# Minibinder design against a YbaB/EbfC family nucleoid-associated protein

The target is a YbaB/EbfC family nucleoid-associated protein from Streptosporangiaceae.

Target sequence: MGSEVRVHGQQFDPADISDQRIDELTRQGERVLAWLETAQPDLDQIVGAGEAAQGQVKATADVNGRVLGIGYGPRVTRMGSRELSEETLSAVRAACADAQRQTHELMRAAMPDFDPVEASEQFERLLANWT

Starting binder sequence: MSEVEKFEMKLKKIVEESKDKEEFVERILDFIDELPDYSSGNVKEKLKIFVRELAKAPFPLLIEVVAAMLLGFLSLMR

The two are predicted to dock like this:
């Protein structure tokens, strides 16, 4: 009747903060997995949207970063090919970022104890300390 | 460079170089196998199971969660 199959409360803690932290990480992981089991339909419905060139270039993307669509307004014919390429990439990146933002909102609503933005910030801090 | 810093650099490289989920997961499982054997409860095996189950998540989210989890684990090695 224990809450965990193989983690015994009878393994004596040597008063080690590391064991408590490991237990916390394990519980956080289990919550993410439980959420993920039911979140797939909601994740599949997310469409991120992005724009560039004052609305003349638009893009959509899914949560995996797959581009779903690109649209051009009538004034794109005033752009050179290099500028159009740059603005299209900018719109696509914005669409992917918007899809990720929606993913974080969905996760935060379901798991108020877990902060996916904090997790991302920890990773970004690691990368920034290298440059 | 400390042992922890070496693991952090390797993790960063995996994140930067992996082209898709399958490559990412494979390299992360190998990375977990290289971590020191300590603590109770078969932590390395639990981490590997967790990573495999997380592969259901969108790739950007998979990266964020796995990286945060492993950085948390590495902080315990200091």
């Amino acid at each position: 009747m224990g809450s965990e199959v193989r983690v015994h409360g009878q393994q004596f803690d040597p008063a080690d903060i590391s064991d408590q932290r490991i237990d916390e990480l394990t519980r956080q992981g289990e919550r993410v997995l439980a959420w993920l089991e039911t979140a797939q339909p909601d994740l599949d419905q997310i469409v991120g949207a992005g724009e560039a060139a004052q609305g003349q270039v638009k893009a959509t993307a899914d949560v995996n970063g797959r581009v779903l669509g690109i649209g051009y307004g009538p004034r794109v014919t005033r752009m050179g090919s290099r500028e159009l390429s740059e603005e299209t990439l900018s719109a696509v990146r914005a669409a992917c970022a918007d899809a990720q933002r929606q993913t974080h909102e969905l996760m935060r609503a379901a798991m108020p104890d877990f902060d996916p933005v904090e997790a991302s910030e920890q990773f970004e801090r690691l990368l920034a300390n290298w440059t | 460079m400390s042992e922890v810093e070496k693991f952090e650099m390797k993790l960063k490289k995996i994140v930067e170089e992996s082209k898709d989920k399958e490559e990412f997961v494979e390299r992360i499982l190998d990375f977990i196998d290289e971590l020191p054997d300590y603590s109770s409860g078969n932590v390395k095996e639990k981490l590997k199971i967790f990573v495999r189950e997380l592969a259901k998540a969108p790739f950007p989210l998979l990266i964020e969660v796995v990286a945060a989890m492993l950085l948390g684990f590495l902080s315990l090695m200091r």

All structures here are predictions, and the binding outcomes are computed from them rather than measured.

## 1. Val43Thr and Ile63Gln

With Val43Thr in helix 3 and Ile63Gln in helix 4, the binder is predicted to bind about as strongly as the starting design. Threonine, similar in shape to valine, still rests against target Ile22. Binder Gln63 gains a contact with target Phe123, while binder Glu8 loses target Leu126. The starting design remains the current lead.

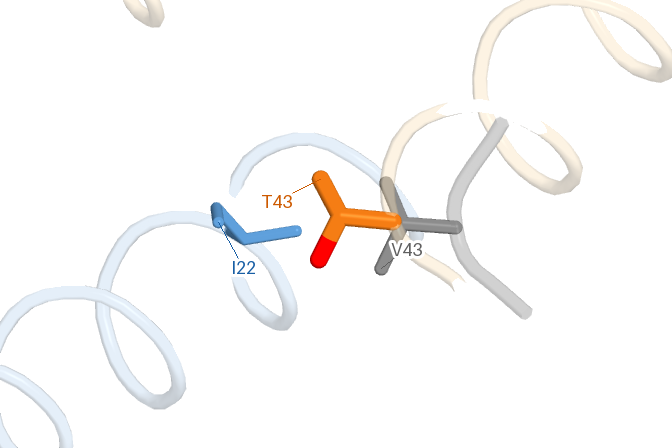
Binder Val43Thr beside target Ile22, with the old side chain gray, the new one orange and the target residue blue. Dashes in these pictures mark polar contacts in a single prediction; the text counts only contacts that most of the models share.

## 2. Ala57Ile and Pro60Leu

In the predictions, Ala57Ile with Pro60Leu appears to compromise binding severely. In the current lead, loop residue Ala57 touches target Leu36, and Pro60, early in helix 4, touches target Asn64. The variant cannot be placed reliably on the target. This turn may need compact or rigid residues, but the substitutions cannot be judged separately.

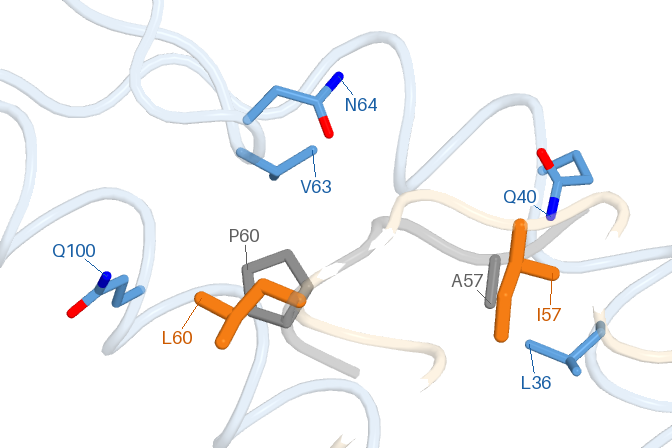
Binder Ala57Ile and Pro60Leu near target Leu36, Val63 and Asn64.

## 3. Val43Tyr and Gly72Ile

With Val43Tyr and Gly72Ile in place, the modelled binder plausibly binds about the same. Its Tyr43 keeps the contact with target Ile22, and Ile72 in helix 4 only grazes target Leu25, as glycine does. Binder Glu8 and Met9 lose target Leu126 and Trp130, respectively. The added bulk seems tolerated but reaches no new partner.

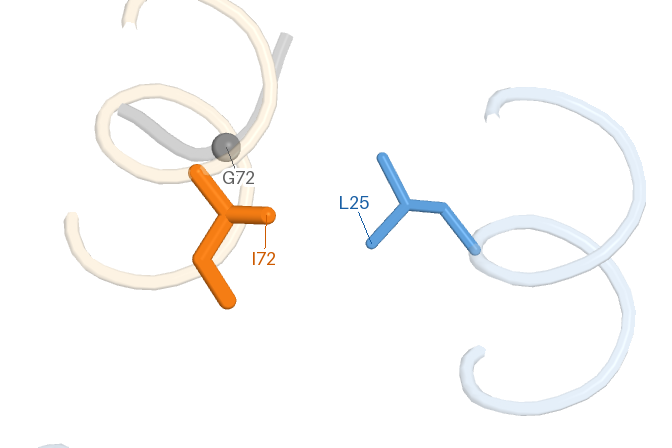
Binder Gly72Ile beside target Leu25.

## 4. Phe50Ile and Leu54Lys

With Phe50Ile and Leu54Lys, predicted binding weakens sharply. Both original helix 3 residues lie against target Leu33, with the phenylalanine also covering target Gly29. The variant has no dependable pose. Losing the ring and bringing a charge to this nonpolar patch could each contribute.

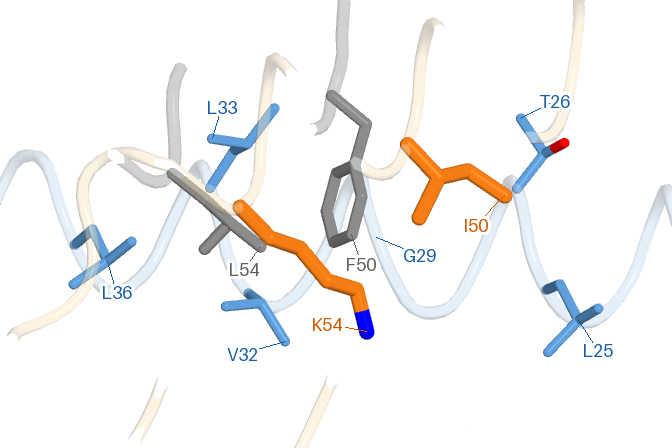
Binder Phe50Ile and Leu54Lys near target Gly29, Val32 and Leu33.

## 5. Glu64Thr and Leu76Tyr

It seems that Glu64Thr and Leu76Tyr, placed in helix 4 of the current lead, are very unfavorable to predicted binding. Binder Glu64 hydrogen-bonds to target Gln100, His104 and Ser120, whereas the shorter, neutral threonine merely touches that serine. Binder Tyr76 keeps target Arg21 but loses Ile22. The binder also shifts, giving up contacts with target Leu126 and Ala119.

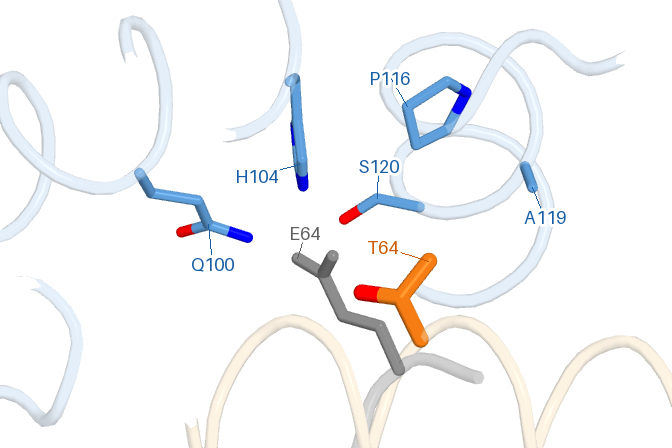
Binder Glu64Thr near target Gln100, His104 and Ser120.

## 6. Lys56Tyr and Glu64Asn

A binder carrying Lys56Tyr and Glu64Asn is predicted to bind far more weakly than the current lead. In helix 3, binder Lys56 normally touches target Leu36 and forms a salt bridge with target Glu37. Tyrosine lacks that charge, and asparagine may be a poor stand-in for glutamate's hydrogen bonding. No reliable pose emerges to check either explanation.

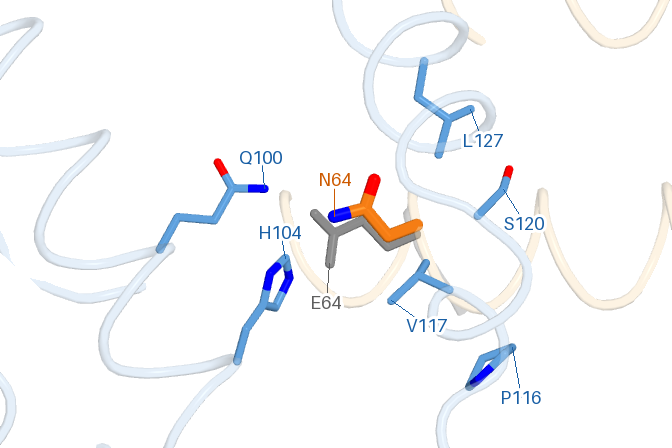
Binder Glu64Asn near target Gln100, His104 and Ser120.

## 7. Pro58Leu and Leu76Thr

As modelled, Pro58Leu with Leu76Thr appears to compromise binding heavily. Binder loop residue Pro58 sits against target Leu43 and Val63, while binder Leu76 meets target Arg21 and Ile22. The variant's placement is uncertain, so a loosened loop and reduced nonpolar contact are only possible causes.

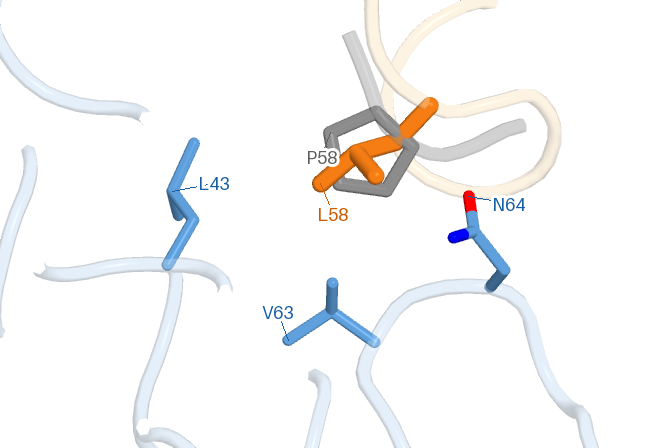
Binder Pro58Leu near target Leu43, Val63 and Asn64.

## 8. Phe50Ser and Glu64Asp

With Phe50Ser and Glu64Asp in place, the binder is expected to bind much worse. Its Asp64 keeps the hydrogen bonds to target Gln100, His104 and Ser120, but the small Ser50 loses target Gly29 and scarcely reaches Leu33. Binder Phe59 loses its backbone hydrogen bond to target Asn64, although binder Leu11 gains target Phe123. The contacts suggest that the missing ring matters, but its effect is not isolated.

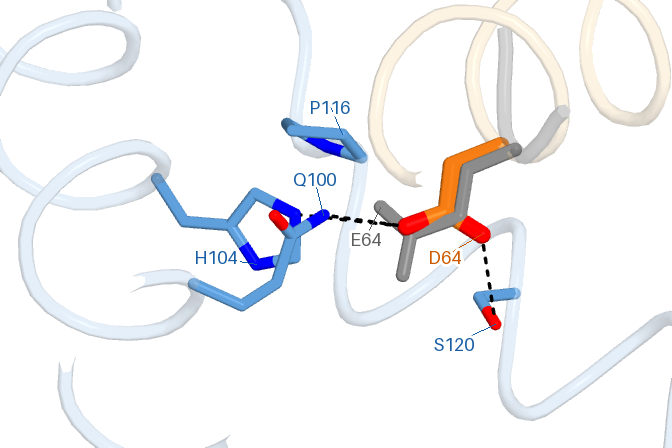
Binder Glu64Asp near target Gln100, His104 and Ser120.

## 9. Gly72Tyr

With Gly72Tyr, computed binding holds steady. Where glycine hardly meets target Leu25, tyrosine lies against target Leu25 and Arg21 and hydrogen-bonds to the arginine. Binder Met69 also reaches target Leu25. The contacts do not explain the lack of gain, and the substitution is not kept.

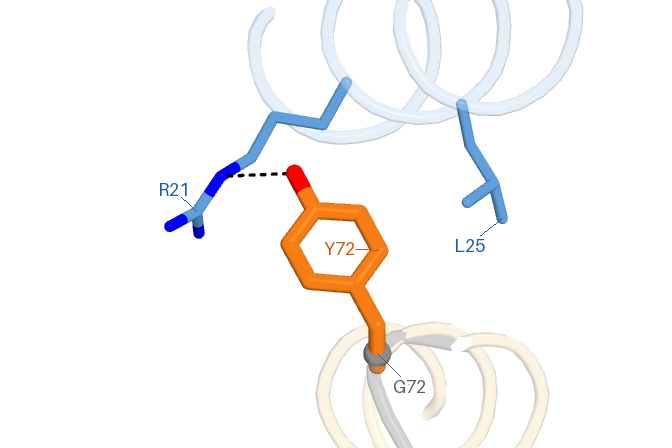
Binder Gly72Tyr beside target Arg21 and Leu25.

## 10. Phe59Thr and Leu76Glu

Phe59Thr and Leu76Glu, placed in the current lead, seem unfavorable to predicted binding. At the start of helix 4, binder Thr59 keeps the hydrogen bond to target Asn64, which needs only the backbone. Binder Glu76 trades leucine's packing against target Arg21 and Ile22 for glancing contact with target Ile17 and Arg21. A carboxylate may suit this spot poorly, and a new contact between binder Phe73 and target Leu25 does not rescue the variant.

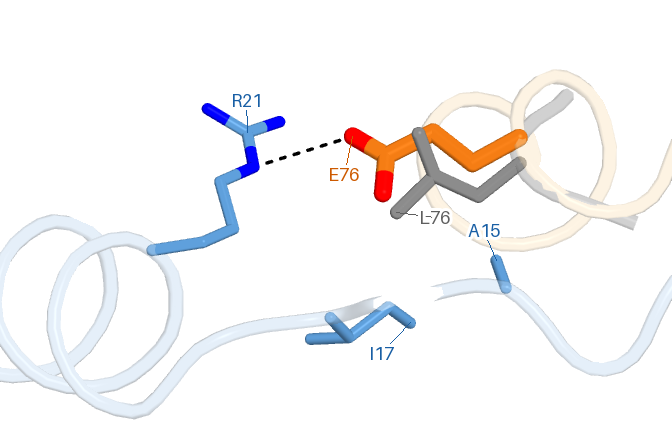
Binder Leu76Glu near target Ala15, Ile17 and Arg21, with the old binder laid onto the new pose.

## 11. Leu61Ser

The Leu61Ser variant is predicted to bind far more weakly than the current lead. Binder Leu61, in helix 4, nestles against target Trp35 and Met107. With small, polar serine there, no trustworthy pose is found. As the only substitution, it points to leucine as a hydrophobic anchor.

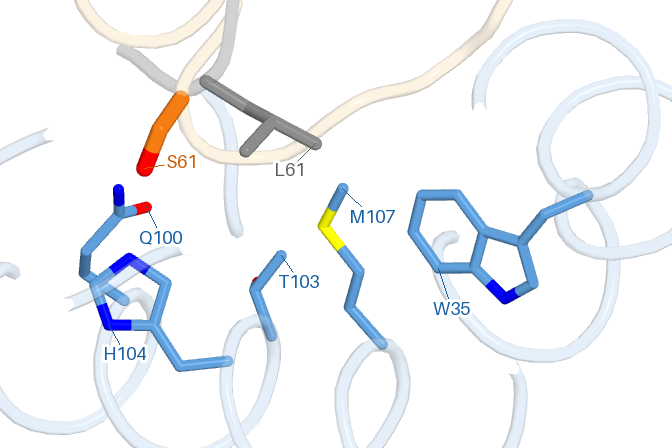
Binder Leu61Ser near target Trp35, Thr103 and Met107, with the variant laid onto the earlier design's pose.

## 12. Lys48Glu and Leu61Gly

In the predictions, Lys48Glu with Leu61Gly appears to compromise binding greatly. Binder Lys48, in helix 3, has no consistent target contact, while glycine removes the side chain that meets target Trp35 and Met107. The pose is again unresolved. Loss of the anchor fits the Leu61Ser result, though the charge reversal may contribute.

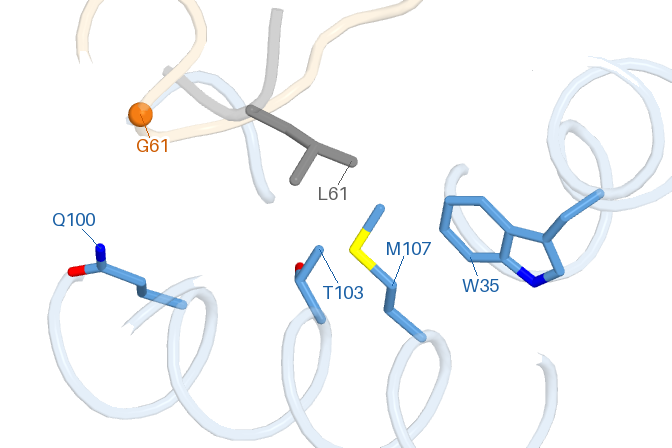
Binder Leu61Gly near target Trp35, Thr103 and Met107.

## 13. Ser40Lys and Val43Thr

With Ser40Lys and Val43Thr in place, the modelled binder plausibly binds better. Its loop residue Ser40 only brushes target Asp19, whereas the long, positive lysine lies along target Asp19, Ile22 and Asp23, forming a salt bridge with the last. Binder Thr43 eases away from target Ile22. Elsewhere, binder Ser39 gains a hydrogen bond to target Asp19, and binder Lys12 and Glu16 reach target Leu126 and Trp130, respectively.

Matching the acidic patch is a reasonable explanation, although neither substitution is tested alone. Both carry forward into the current lead.

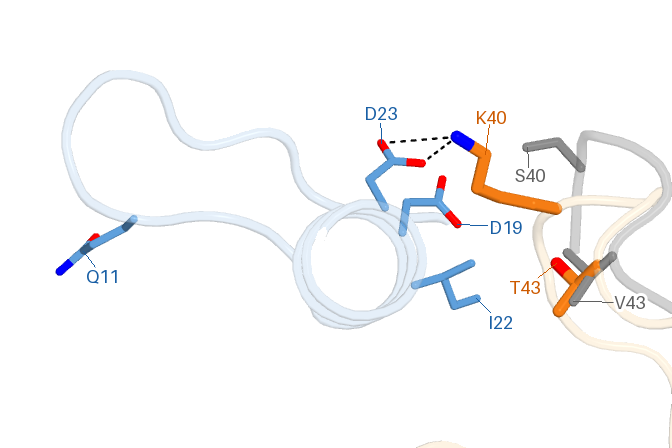
Binder Ser40Lys and Val43Thr near target Asp19, Ile22 and Asp23.

## 14. Ile63Gln and Met77Leu

With Ile63Gln and Met77Leu, predicted binding improves. Binder Ile63 now touches target Phe123, and glutamine does the same. Neither methionine nor leucine at binder position 77, late in helix 4, engages the target consistently. Binder Glu16 and Glu64 lose packing against target Trp130 and His104, respectively, so the contacts leave the gain unexplained. Both substitutions join the current lead.

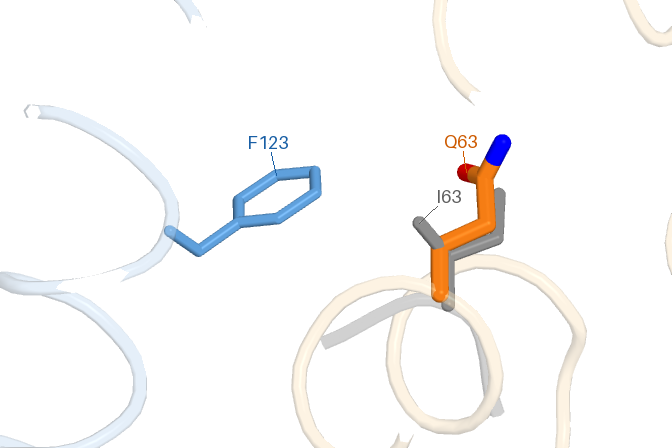
Binder Ile63Gln beside target Phe123.

## 15. Ala68Ser

It seems that Ala68Ser, placed in the current lead, is favorable to computed binding. This helix 4 serine preserves alanine's contact with target Ala119 and adds a hydrogen bond to target Gln122. Binder Glu64 also gains packing against target Gln100. The hydroxyl probably helps by reaching a polar partner with little extra bulk, and the substitution is kept.

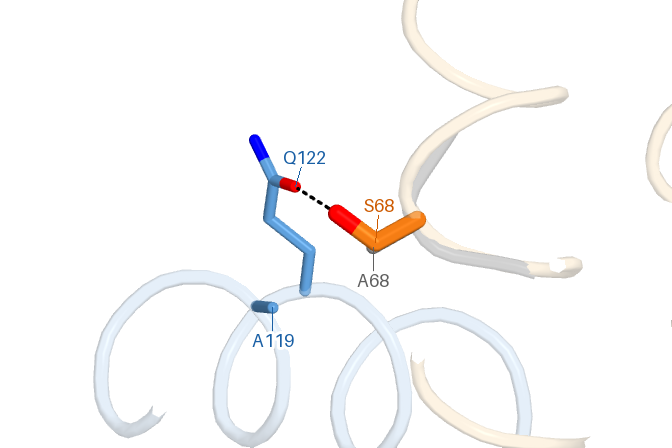
Binder Ala68Ser beside target Ala119 and Gln122.

## 16. Ser39Asn and Leu61Glu

A binder carrying Ser39Asn and Leu61Glu is predicted to bind far more weakly than the current lead. Its loop residue Asn39 loses the hydrogen bond to target Asp19, and its Glu61 keeps target Thr103 and Met107 but loses Trp35. The pose moves, parting binder Met9 from target Trp130 and breaking hydrogen bonds from binder Lys12 to the target backbone at Leu127 and Asn129. A charge at the hydrophobic anchor is likely costly, though both substitutions may contribute.

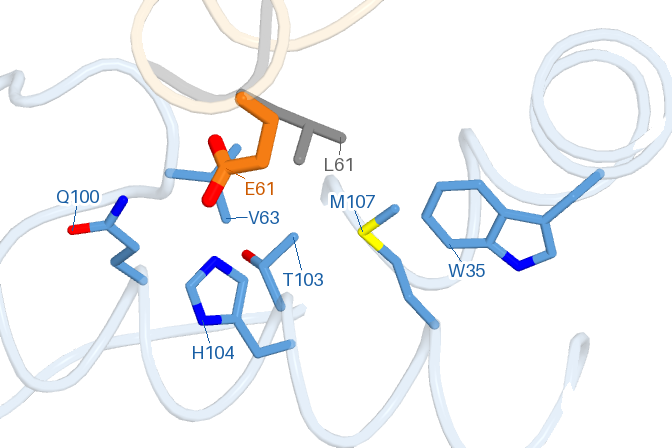
Binder Leu61Glu near target Trp35, Thr103 and Met107.

## 17. Glu8Asp and Tyr38Trp

As modelled, Glu8Asp with Tyr38Trp appears to compromise binding. In helix 1, binder Glu8 rests on target Trp130, while the shorter aspartate only skims target Leu126. Binder Trp38, in the loop, meets target Ile22 as tyrosine does, and binder Glu64 loses packing against target Gln100. Either shorter reach or a bulkier ring could be responsible.

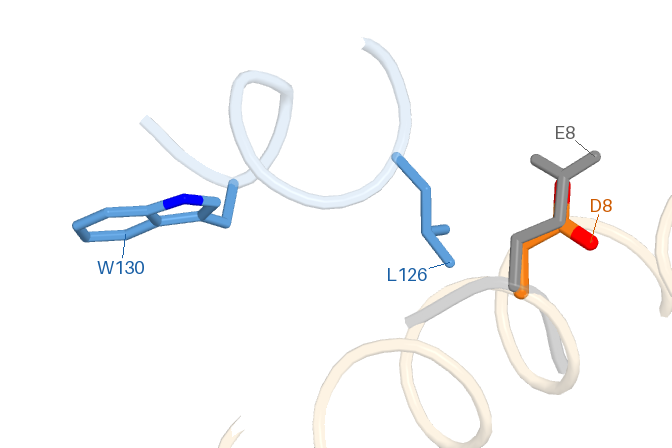
Binder Glu8Asp near target Leu126 and Trp130.

## 18. Pro60Phe and Glu64Lys

With Pro60Phe and Glu64Lys, predicted binding weakens. Binder Phe60 meets target Gln100 and Thr103 instead of Asn64. Binder Lys64 retains only target Phe123, losing the hydrogen bonds to target Gln100, His104 and Ser120, perhaps because its charged amine cannot accept them. Contacts with target Leu43, Leu127 and Asn129 are also lost elsewhere.

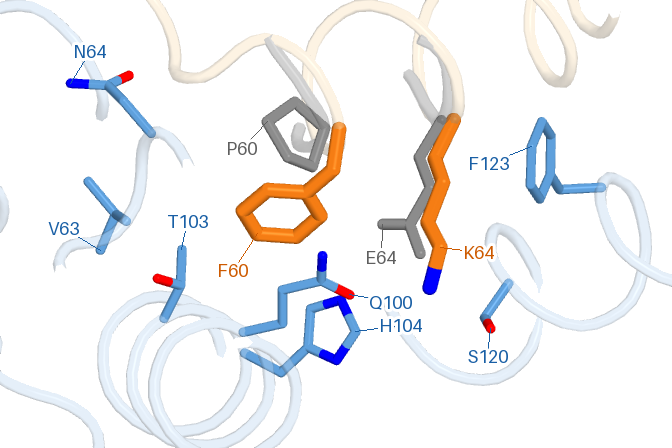
Binder Pro60Phe and Glu64Lys near target Asn64, Gln100, His104 and Phe123.

## 19. Leu54Trp

With Leu54Trp in place, the binder is expected to bind much worse. Leucine touches only target Leu33, whereas tryptophan also spreads over target Gly29, Val32 and Leu36. Binder Phe50 exchanges target Leu33 for Thr26 and Glu30, and binder Ser68 loses its hydrogen bond to target Gln122. Despite the added contacts, the large ring seems to disturb the surrounding fit, and it is not kept.

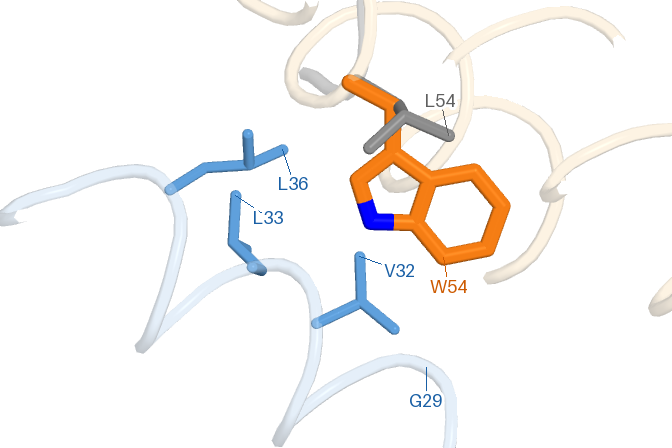
Binder Leu54Trp near target Gly29, Val32, Leu33 and Leu36.

## The resulting design and what the target wants

The best design carries Ser40Lys, Val43Thr, Ile63Gln, Ala68Ser and Met77Leu. It is predicted to bind far better than the starting design, and its interface is modelled with confidence.

Final binder sequence: MSEVEKFEMKLKKIVEESKDKEEFVERILDFIDELPDYSKGNTKEKLKIFVRELAKAPFPLLQEVVASMLLGFLSLLR

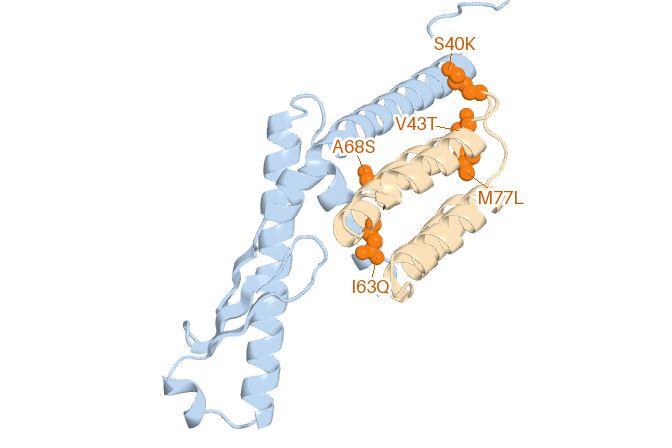
The final complex, with the target pale blue, the binder pale orange and side chains that differ from the start as orange spheres.

The predictions favor a closely fitted hydrophobic center. The clearest evidence is for binder Leu61, against target Trp35, Thr103 and Met107, and binder Leu54, against target Leu33. Paired substitutions also support keeping the binder's aromatic Phe50, nonpolar Leu76 and compact Ala57, Pro58 and Pro60.

Around that center, they favor polar side chains matched to their partners. Binder position 68 benefits from a small hydroxyl facing target Gln122. Less directly, the results support a carboxylate at binder position 64 for target Gln100, His104 and Ser120, and a long, positive side chain at binder position 40 for target Asp19 and Asp23. The binder's long Glu8 and Lys12 cover the target's tail from Leu126 to Trp130. Binder Gln63 and Leu77 help as a pair, for unclear reasons.

The predictions argue against tiny, polar or charged residues at binder position 61, and against a large ring, or probably a charge, at position 54. Added bulk at binder positions 43 and 72 is tolerated without predicted gain, so extra contacts alone are a poor reason to keep a substitution.